Interviewer: The target is an FHA domain-containing protein from Aureliella helgolandensis: MPSFIGLNFGRETENNTSGAVILRGPHQSIQLDIGHDGAVTIPVKDADGDPIDLDDSTLRLIIKDYRGANVATLENGSIARESPNVTVTVNGAATAKRRTLRWHLLDITDGGLVEVAAGYFPVY

The starting minibinder is: DIKRYHIEVSKEDGELVVYVHPGPHGPAYQYTKIVDSLEEAEKIIEELKDVKSLEKALKIAEKYGFKIFEIN

The predicted pose of the binder on its target:
């Protein structure tokens, strides 16, 4: 059973659990099958859980592994949006093995740098 | 604010990892520390759980030797 910290009973299975030991903002988990190569849709919400309209924003999605190494950077031209959803293509190399990827959606409109959403891609 | 920090402990490839993220709607950083035991992770989490400012969170991360990555 993949999950966050503290929701599983068994130390090995806790790798994929984010127990909300302390949740200090919305993080979403979107599970991907091992070898997934294709579309991933992320519903984007503000801190109150309301949809965010990003249609006029310049976006970037950063995907990192558990050690903080960069796995992928997806630029605005590769990010489809139909509010409140953002859709990207995640390469099968990124999902080739069991692990939990961390994703960060950035609004870089007009040279800014604001993270508007973040979460996990548990792969299993 | 408290809503801007996400804290997670996970075990991947036999390593225990404390992940701290100051949360969306602000500066984008990732803080990670590979720890030797769950007790070490719980100690770090206890110190961070009531933190309300990025400046204080960064000082605690420095104290514990977290790797700090700007997300850009």
């Amino acid at each position: 059973m993949p999950s966050f910290i503290g929701l599983n009973f068994g130390r090995e299975t806790e790798n994929n659990t984010s127990g909300a030991v302390i949740l200090r903002g919305p993080h979403q988990s979107i599970q991907l099958d091992i070898g997934h190569d294709g579309a991933v849709t992320i519903p984007v919400k503000d801190a109150d859980g309301d949809p965010i309209d990003l249609d006029d924003s310049t976006l970037r999605l950063i995907i990192k592994d558990y050690r903080g190494a960069n796995v992928a950077t997806l630029e605005n031209g590769s990010i489809a949006r139909e509010s409140p959803n953002v859709t990207v293509t995640v390469n099968g190399a990124a999902t080739a093995k069991r692990r939990t990827l961390r994703w960060h959606l950035l609004d870089i409109t007009d040279g800014g740098l604001v993270e508007v959403a973040a979460g996990y891609f548990p792969v299993y | 604010d408290i809503k801007r920090y996400h804290i997670e402990v996970s075990k991947e490839d036999g390593e225990l990892v404390v992940y701290v993220h100051p949360g969306p709607h602000g500066p984008a950083y990732q803080y990670t520390k590979i720890v030797d035991s769950l007790e070490e992770a719980e100690k770090i989490i206890e110190e961070l759980k009531d933190v309300k400012s990025l400046e204080k969170a960064l000082k605690i991360a420095e104290k514990y030797g977290f790797k700090i990555f700007e997300i850009n």

Designer: Every structure and outcome here comes from prediction, with no affinity measured.

Interviewer: What does p.Ala28Glu do to the binder?

Designer: It gives a predicted loss, so the starting design remains the parent. Ala28 rests against target Glu115, and the variant has no reliable placement. A larger, acidic side chain may crowd or repel that glutamate.

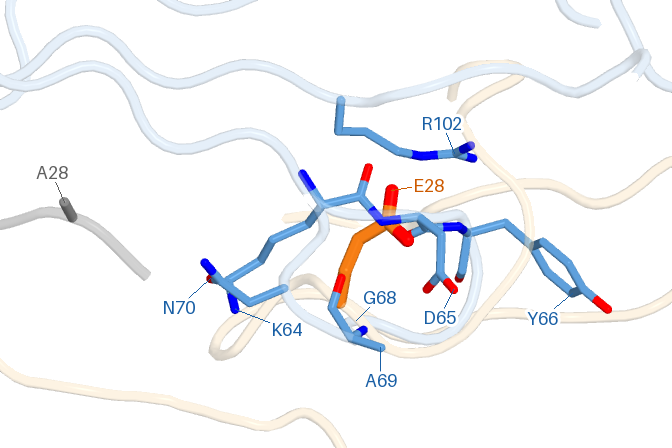
p.Ala28Glu on the parent's pose near target Lys64, Asp65 and Arg102, with old side chains gray, new ones orange and target residues blue. Only one of the repeated predictions is pictured each time, with dashes for its possible hydrogen bonds; a bond that most other predictions lack is treated as absent in the text.

Interviewer: And p.Tyr5Phe?

Designer: The modelled interaction gets stronger, and this becomes the parent. Tyr5 lies against target Arg24, whereas phenylalanine, lacking the hydroxyl, only grazes it. Binder Ile71 also leaves target Lys64, so the contacts don't explain the gain.

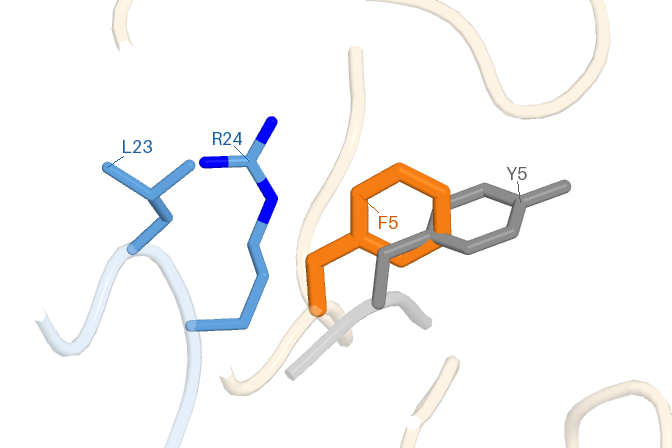
p.Tyr5Phe beside target Leu23 and Arg24.

Interviewer: What about p.Phe5Lys/p.His21Ile?

Designer: Predicted binding is much weaker, with no dependable pose. Isoleucine cannot make His21's hydrogen bonds to target His104 and Glu115, and lysine brings positive charge near target Arg24. Either could be responsible.

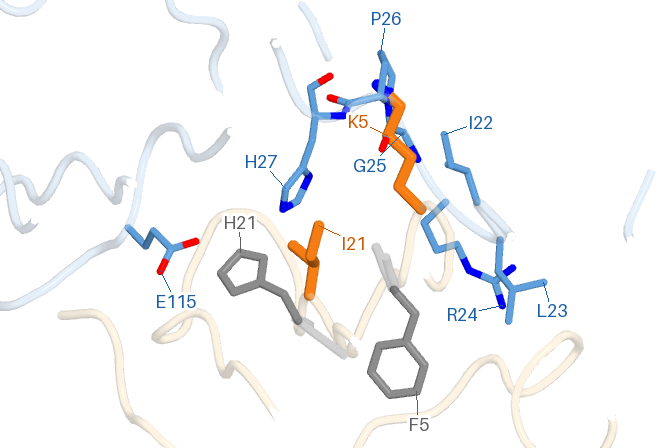
p.Phe5Lys/p.His21Ile on the parent's pose, with target Arg24, His27 and Glu115.

Interviewer: How does p.His25Lys fare?

Designer: It is computed to be strongly unfavorable. His25, in a binder loop, hydrogen-bonds to the backbone of target Lys45 and nestles against Asp46, Ala47 and Val116. With lysine the placement is uncertain, perhaps because a long, positive side chain suits this spot poorly.

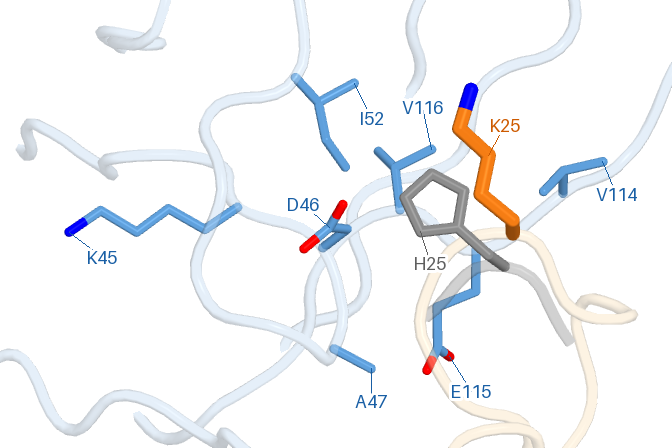
p.His25Lys among target Lys45, Asp46, Ala47 and Val116.

Interviewer: And p.Arg4Asp/p.Ile45Lys?

Designer: That is a large predicted loss, without a credible docking. Arg4 only brushes target Arg24, while Ile45, on the binder's helix, meets target Ile5. Charging that hydrophobic contact may be costly, though the substitutions aren't separated.

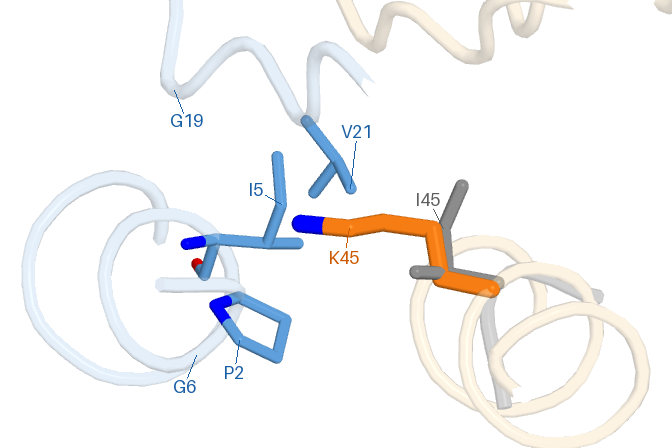
p.Ile45Lys on the parent's pose, near target Ile5 and Val21.

Interviewer: What happens with p.Glu15Trp/p.Tyr19Asp?

Designer: The modelled interaction gets far weaker and the pose is unresolved. On the binder's second strand, Glu15 hydrogen-bonds to target Tyr66 and forms a salt bridge with Arg67, while Tyr19 lies against target Arg102 and Tyr120. The variant gives up both that acid and that ring.

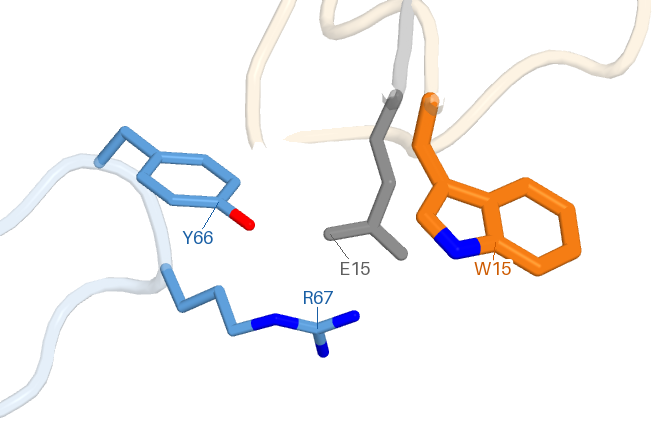
p.Glu15Trp on the parent's pose, facing target Tyr66 and Arg67.

Interviewer: And p.Glu15Gln/p.Tyr19Lys, at the same positions?

Designer: Again a large predicted loss, with no clear placement. Glutamine keeps glutamate's shape but not its charge, and lysine may repel target Arg102. Both variants suggest that the acid, the ring or both matter.

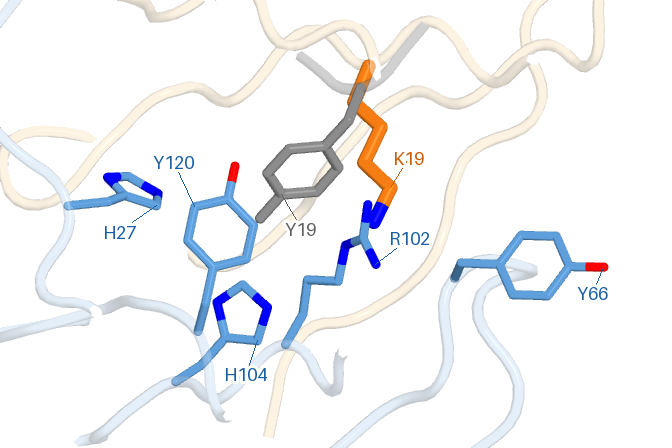
p.Tyr19Lys on the parent's pose, near target Arg102, His104 and Tyr120.

Interviewer: What does p.Phe5Leu/p.Val51Thr give?

Designer: A predicted gain, and it is carried forward. Both old residues skim target Arg24. Thr51 has no lasting contact, but Leu5 makes a backbone hydrogen bond with target Gly25, and binder Ile7, Val9 and Lys11 pair likewise with target Ile22, Ala20 and Ser18. This sheet-like pairing plausibly outweighs binder His21's lost bond to target His104, though neither substitution can take sole credit.

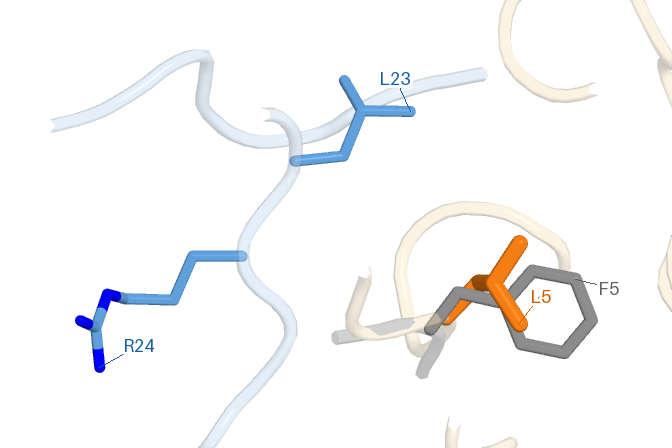
p.Phe5Leu beside target Leu23 and Arg24.

Interviewer: How about p.His6Ala/p.Glu12Thr?

Designer: Predicted binding is far weaker, and no pose is trustworthy. His6 touches target Arg24 and His27 and hydrogen-bonds to Tyr120. Binder Glu12 contacts target Tyr66 and pairs with the charge of Arg102. The shorter replacements probably cannot reach these partners.

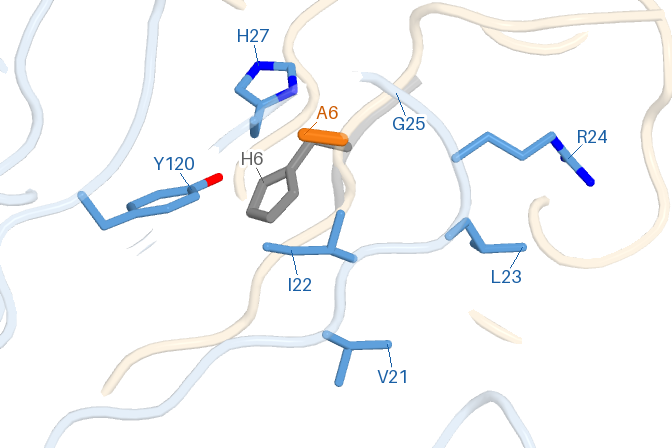
p.His6Ala among target Arg24, His27 and Tyr120.

Interviewer: And p.His21Asp/p.Tyr31Leu?

Designer: This is computed to be favorable and becomes the parent. Asp21 trades histidine's hydrogen bond to target Glu115 for a salt bridge with Arg24, keeping contact with His27 but sitting near Glu115's like charge. Position 31 makes no persistent contact either way.

The pose also shifts. Binder Ile7 releases target Ile22 and Leu23, binder Lys3 pairs with the backbone of target Asn15, and binder Arg4 forms a salt bridge with target Glu12. The gain may reflect this whole rearrangement.

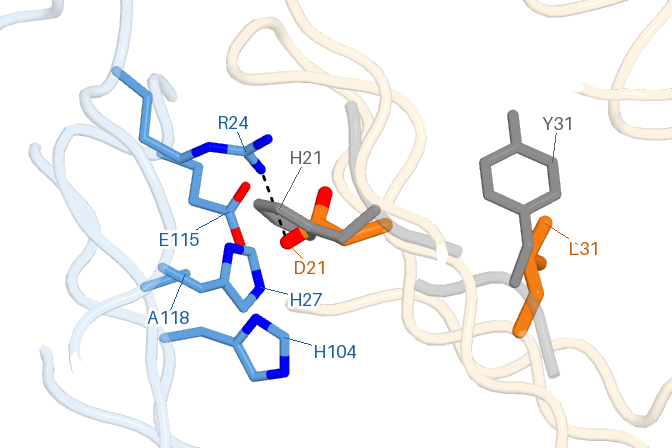
p.His21Asp/p.Tyr31Leu with target Arg24, His27 and Glu115.

Interviewer: What does p.Ser10Ala do?

Designer: It brings a large predicted loss. Ser10 lightly touches target Phe4, Asn8 and Arg102, and alanine holds none of them. Binder Gly26 also loses its backbone bond to target Leu113, and binder Thr32 leaves target Arg67. Why one hydroxyl matters so much isn't evident from the contacts.

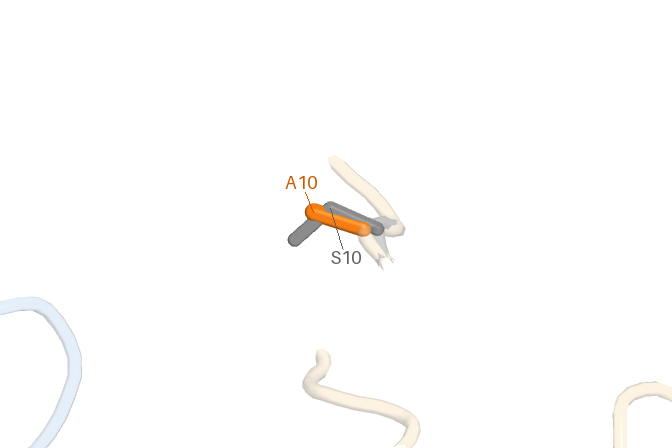
p.Ser10Ala with the old binder laid onto the new pose, and no target residue close enough to draw.

Interviewer: And p.Glu8Gln?

Designer: The modelled interaction weakens sharply, leaving the docking uncertain. Glu8 sits against target Tyr120. Glutamine is nearly the same size, so the negative charge probably matters, perhaps because target Arg102 is nearby.

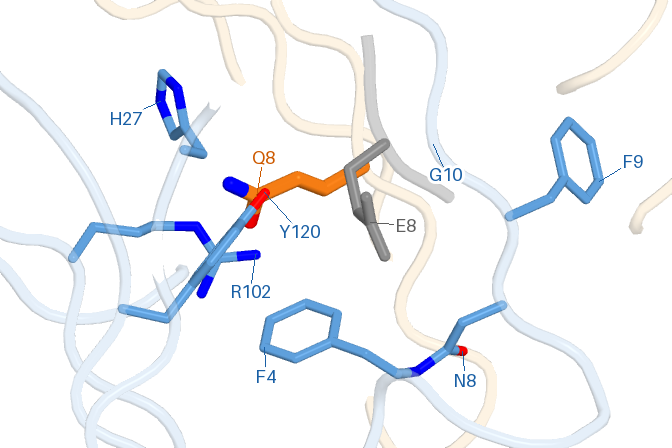
p.Glu8Gln on the parent's pose, near target Arg102 and Tyr120.

Interviewer: What about p.Leu5Lys/p.Asp21Glu/p.Gln30Phe?

Designer: It is computed to be highly unfavorable, with no settled pose. In the parent, Leu5 pairs with the backbone of target Thr13, Asp21 bridges to target Arg24, and Gln30 hydrogen-bonds to target His104 and the Asp65 backbone. Phenylalanine cannot make those side-chain bonds, and glutamate lengthens an acid already near target Glu115, but the blame can't be apportioned.

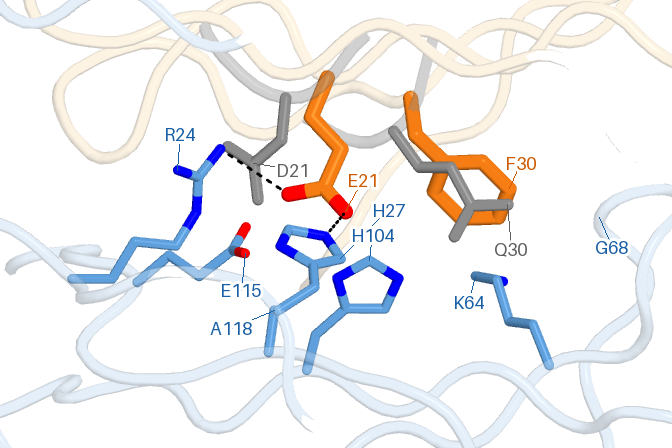
p.Asp21Glu/p.Gln30Phe with target Arg24, Lys64, His104 and Glu115.

Interviewer: How does p.Glu8Tyr/p.Lys52Tyr fare?

Designer: Predicted binding is much weaker, in a different pose. Position 8 leaves target Tyr120 for Arg98, Arg99 and Thr100, and position 52 loses target Asn15. That fits a need for the acid at 8, although the other substitution may contribute.

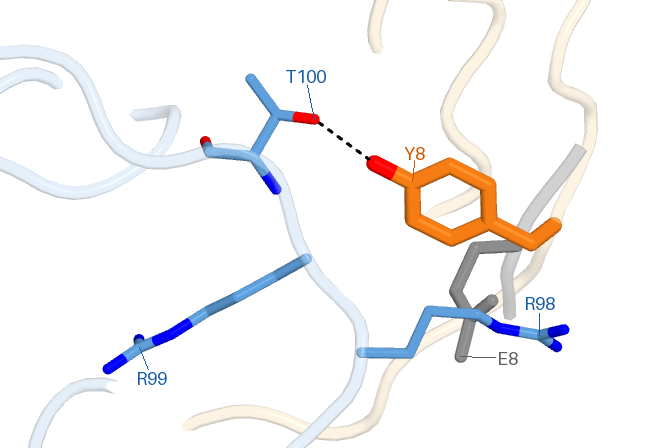
p.Glu8Tyr with the old binder laid onto the new pose, beside target Arg98, Arg99 and Thr100.

Interviewer: And p.Ser10Ala/p.Phe69Gln?

Designer: The predicted loss is large. Ala10 now touches target Phe4, while Gln69 gives up phenylalanine's contact with target Arg67 and hydrogen-bonds to the Gly68 backbone. Binder Lys3 and Arg4 lose their bonds to target Asn15 and Glu12, despite new bonds elsewhere. Since p.Ser10Ala alone is also a large predicted loss, Gln69 need not be the cause.

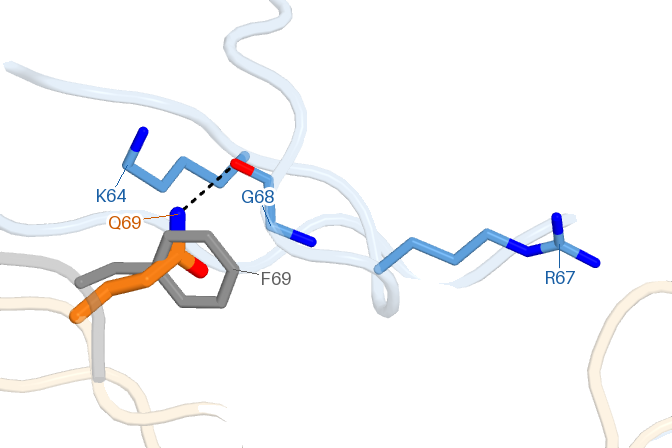
p.Phe69Gln near target Lys64, Arg67 and Gly68.

Interviewer: What comes of p.Pro24Thr/p.His25Asp/p.Pro27Met?

Designer: The modelled interaction gets stronger, making this the parent. In this binder loop, Thr24 drops proline's contacts with target Arg24 and Glu115, position 25 moves from target Val114 to graze Val21 and Ile22, and Met27 just reaches target Leu113. Meanwhile binder Arg4 gains contact with target Gly25 and Pro26, and binder Ala28 with target Glu115. Removing the rigid prolines may let neighboring parts seat better.

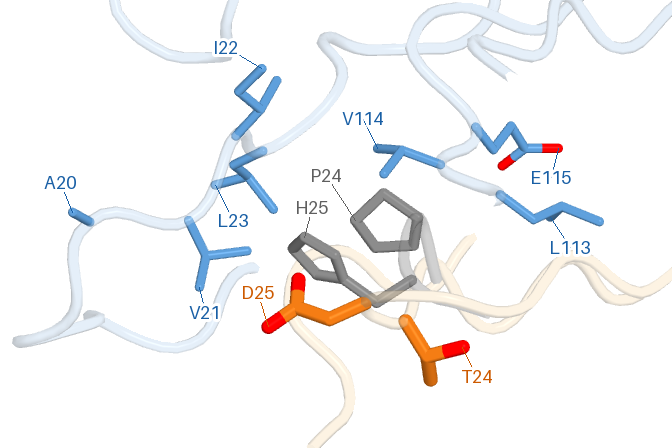
p.Pro24Thr/p.His25Asp near target Val21, Ile22, Val114 and Glu115.

Interviewer: And p.Arg4Val/p.Glu15Phe?

Designer: Predicted binding is far weaker, with no convincing placement. Arg4 forms salt bridges with target Glu12 and Glu14 and lies along Leu23, Gly25 and Pro26, while binder Glu15 holds target Tyr66 and Arg67. Hydrophobic replacements can sustain neither set of charge pairs.

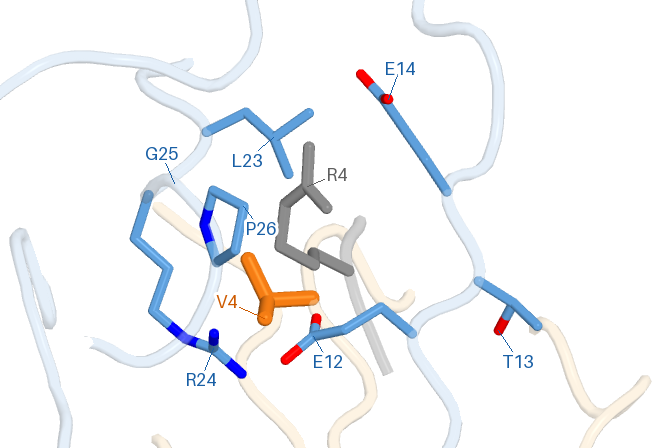
p.Arg4Val on the parent's pose, near target Glu12, Glu14 and Pro26.

Interviewer: Which design is best overall?

Designer: The one carrying p.Tyr5Leu/p.His21Asp/p.Pro24Thr/p.His25Asp/p.Pro27Met/p.Tyr31Leu/p.Val51Thr. Its modelled interaction is far stronger than the starting design's, and its interface is confidently predicted.

Its sequence is: DIKRLHIEVSKEDGELVVYVDPGTDGMAYQLTKIVDSLEEAEKIIEELKDTKSLEKALKIAEKYGFKIFEIN

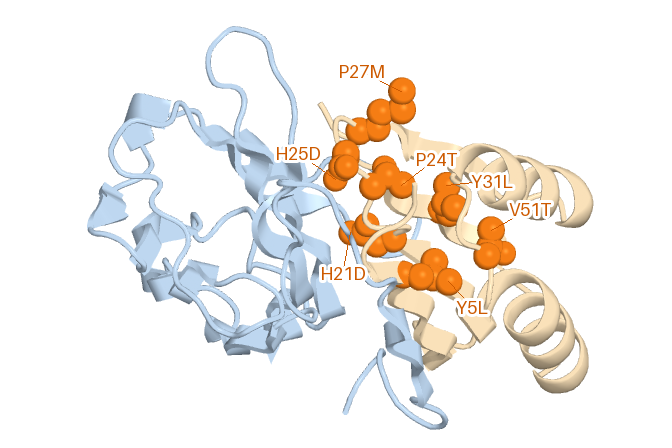
The whole final complex, target pale blue and binder pale orange, with side chains that differ from the start as orange spheres.

Interviewer: What does this target want from a binder?

Designer: The predictions favor a first strand whose backbone, at binder positions 3, 5, 7, 9 and 11, pairs with target Asn15, Thr13, Arg11, Phe9 and Ile5. They also favor matched charges: binder Arg4 for target Glu12 and Glu14, and binder Glu12, Glu15 and Asp21 for target Arg102, Arg67 and Arg24, respectively.

Around target His27, His104 and Tyr120, the favored binder has rings at His6 and Tyr19, an acid at Glu8 and a hydrogen-bonding amide at Gln30. It keeps serine at 10, leucine at 5, and hydrophobic Ile45 and Ile71 against target Phe9 and Leu106, respectively.

The clearest things to avoid are neutralizing Glu8 and removing Ser10's hydroxyl, along with glutamate at 28 and lysine at 25, both tried only in the earlier pose. Lysine at 5 and replacements of Glu15 or Tyr19 also accompany predicted losses, but always alongside other substitutions, so those warnings are less certain.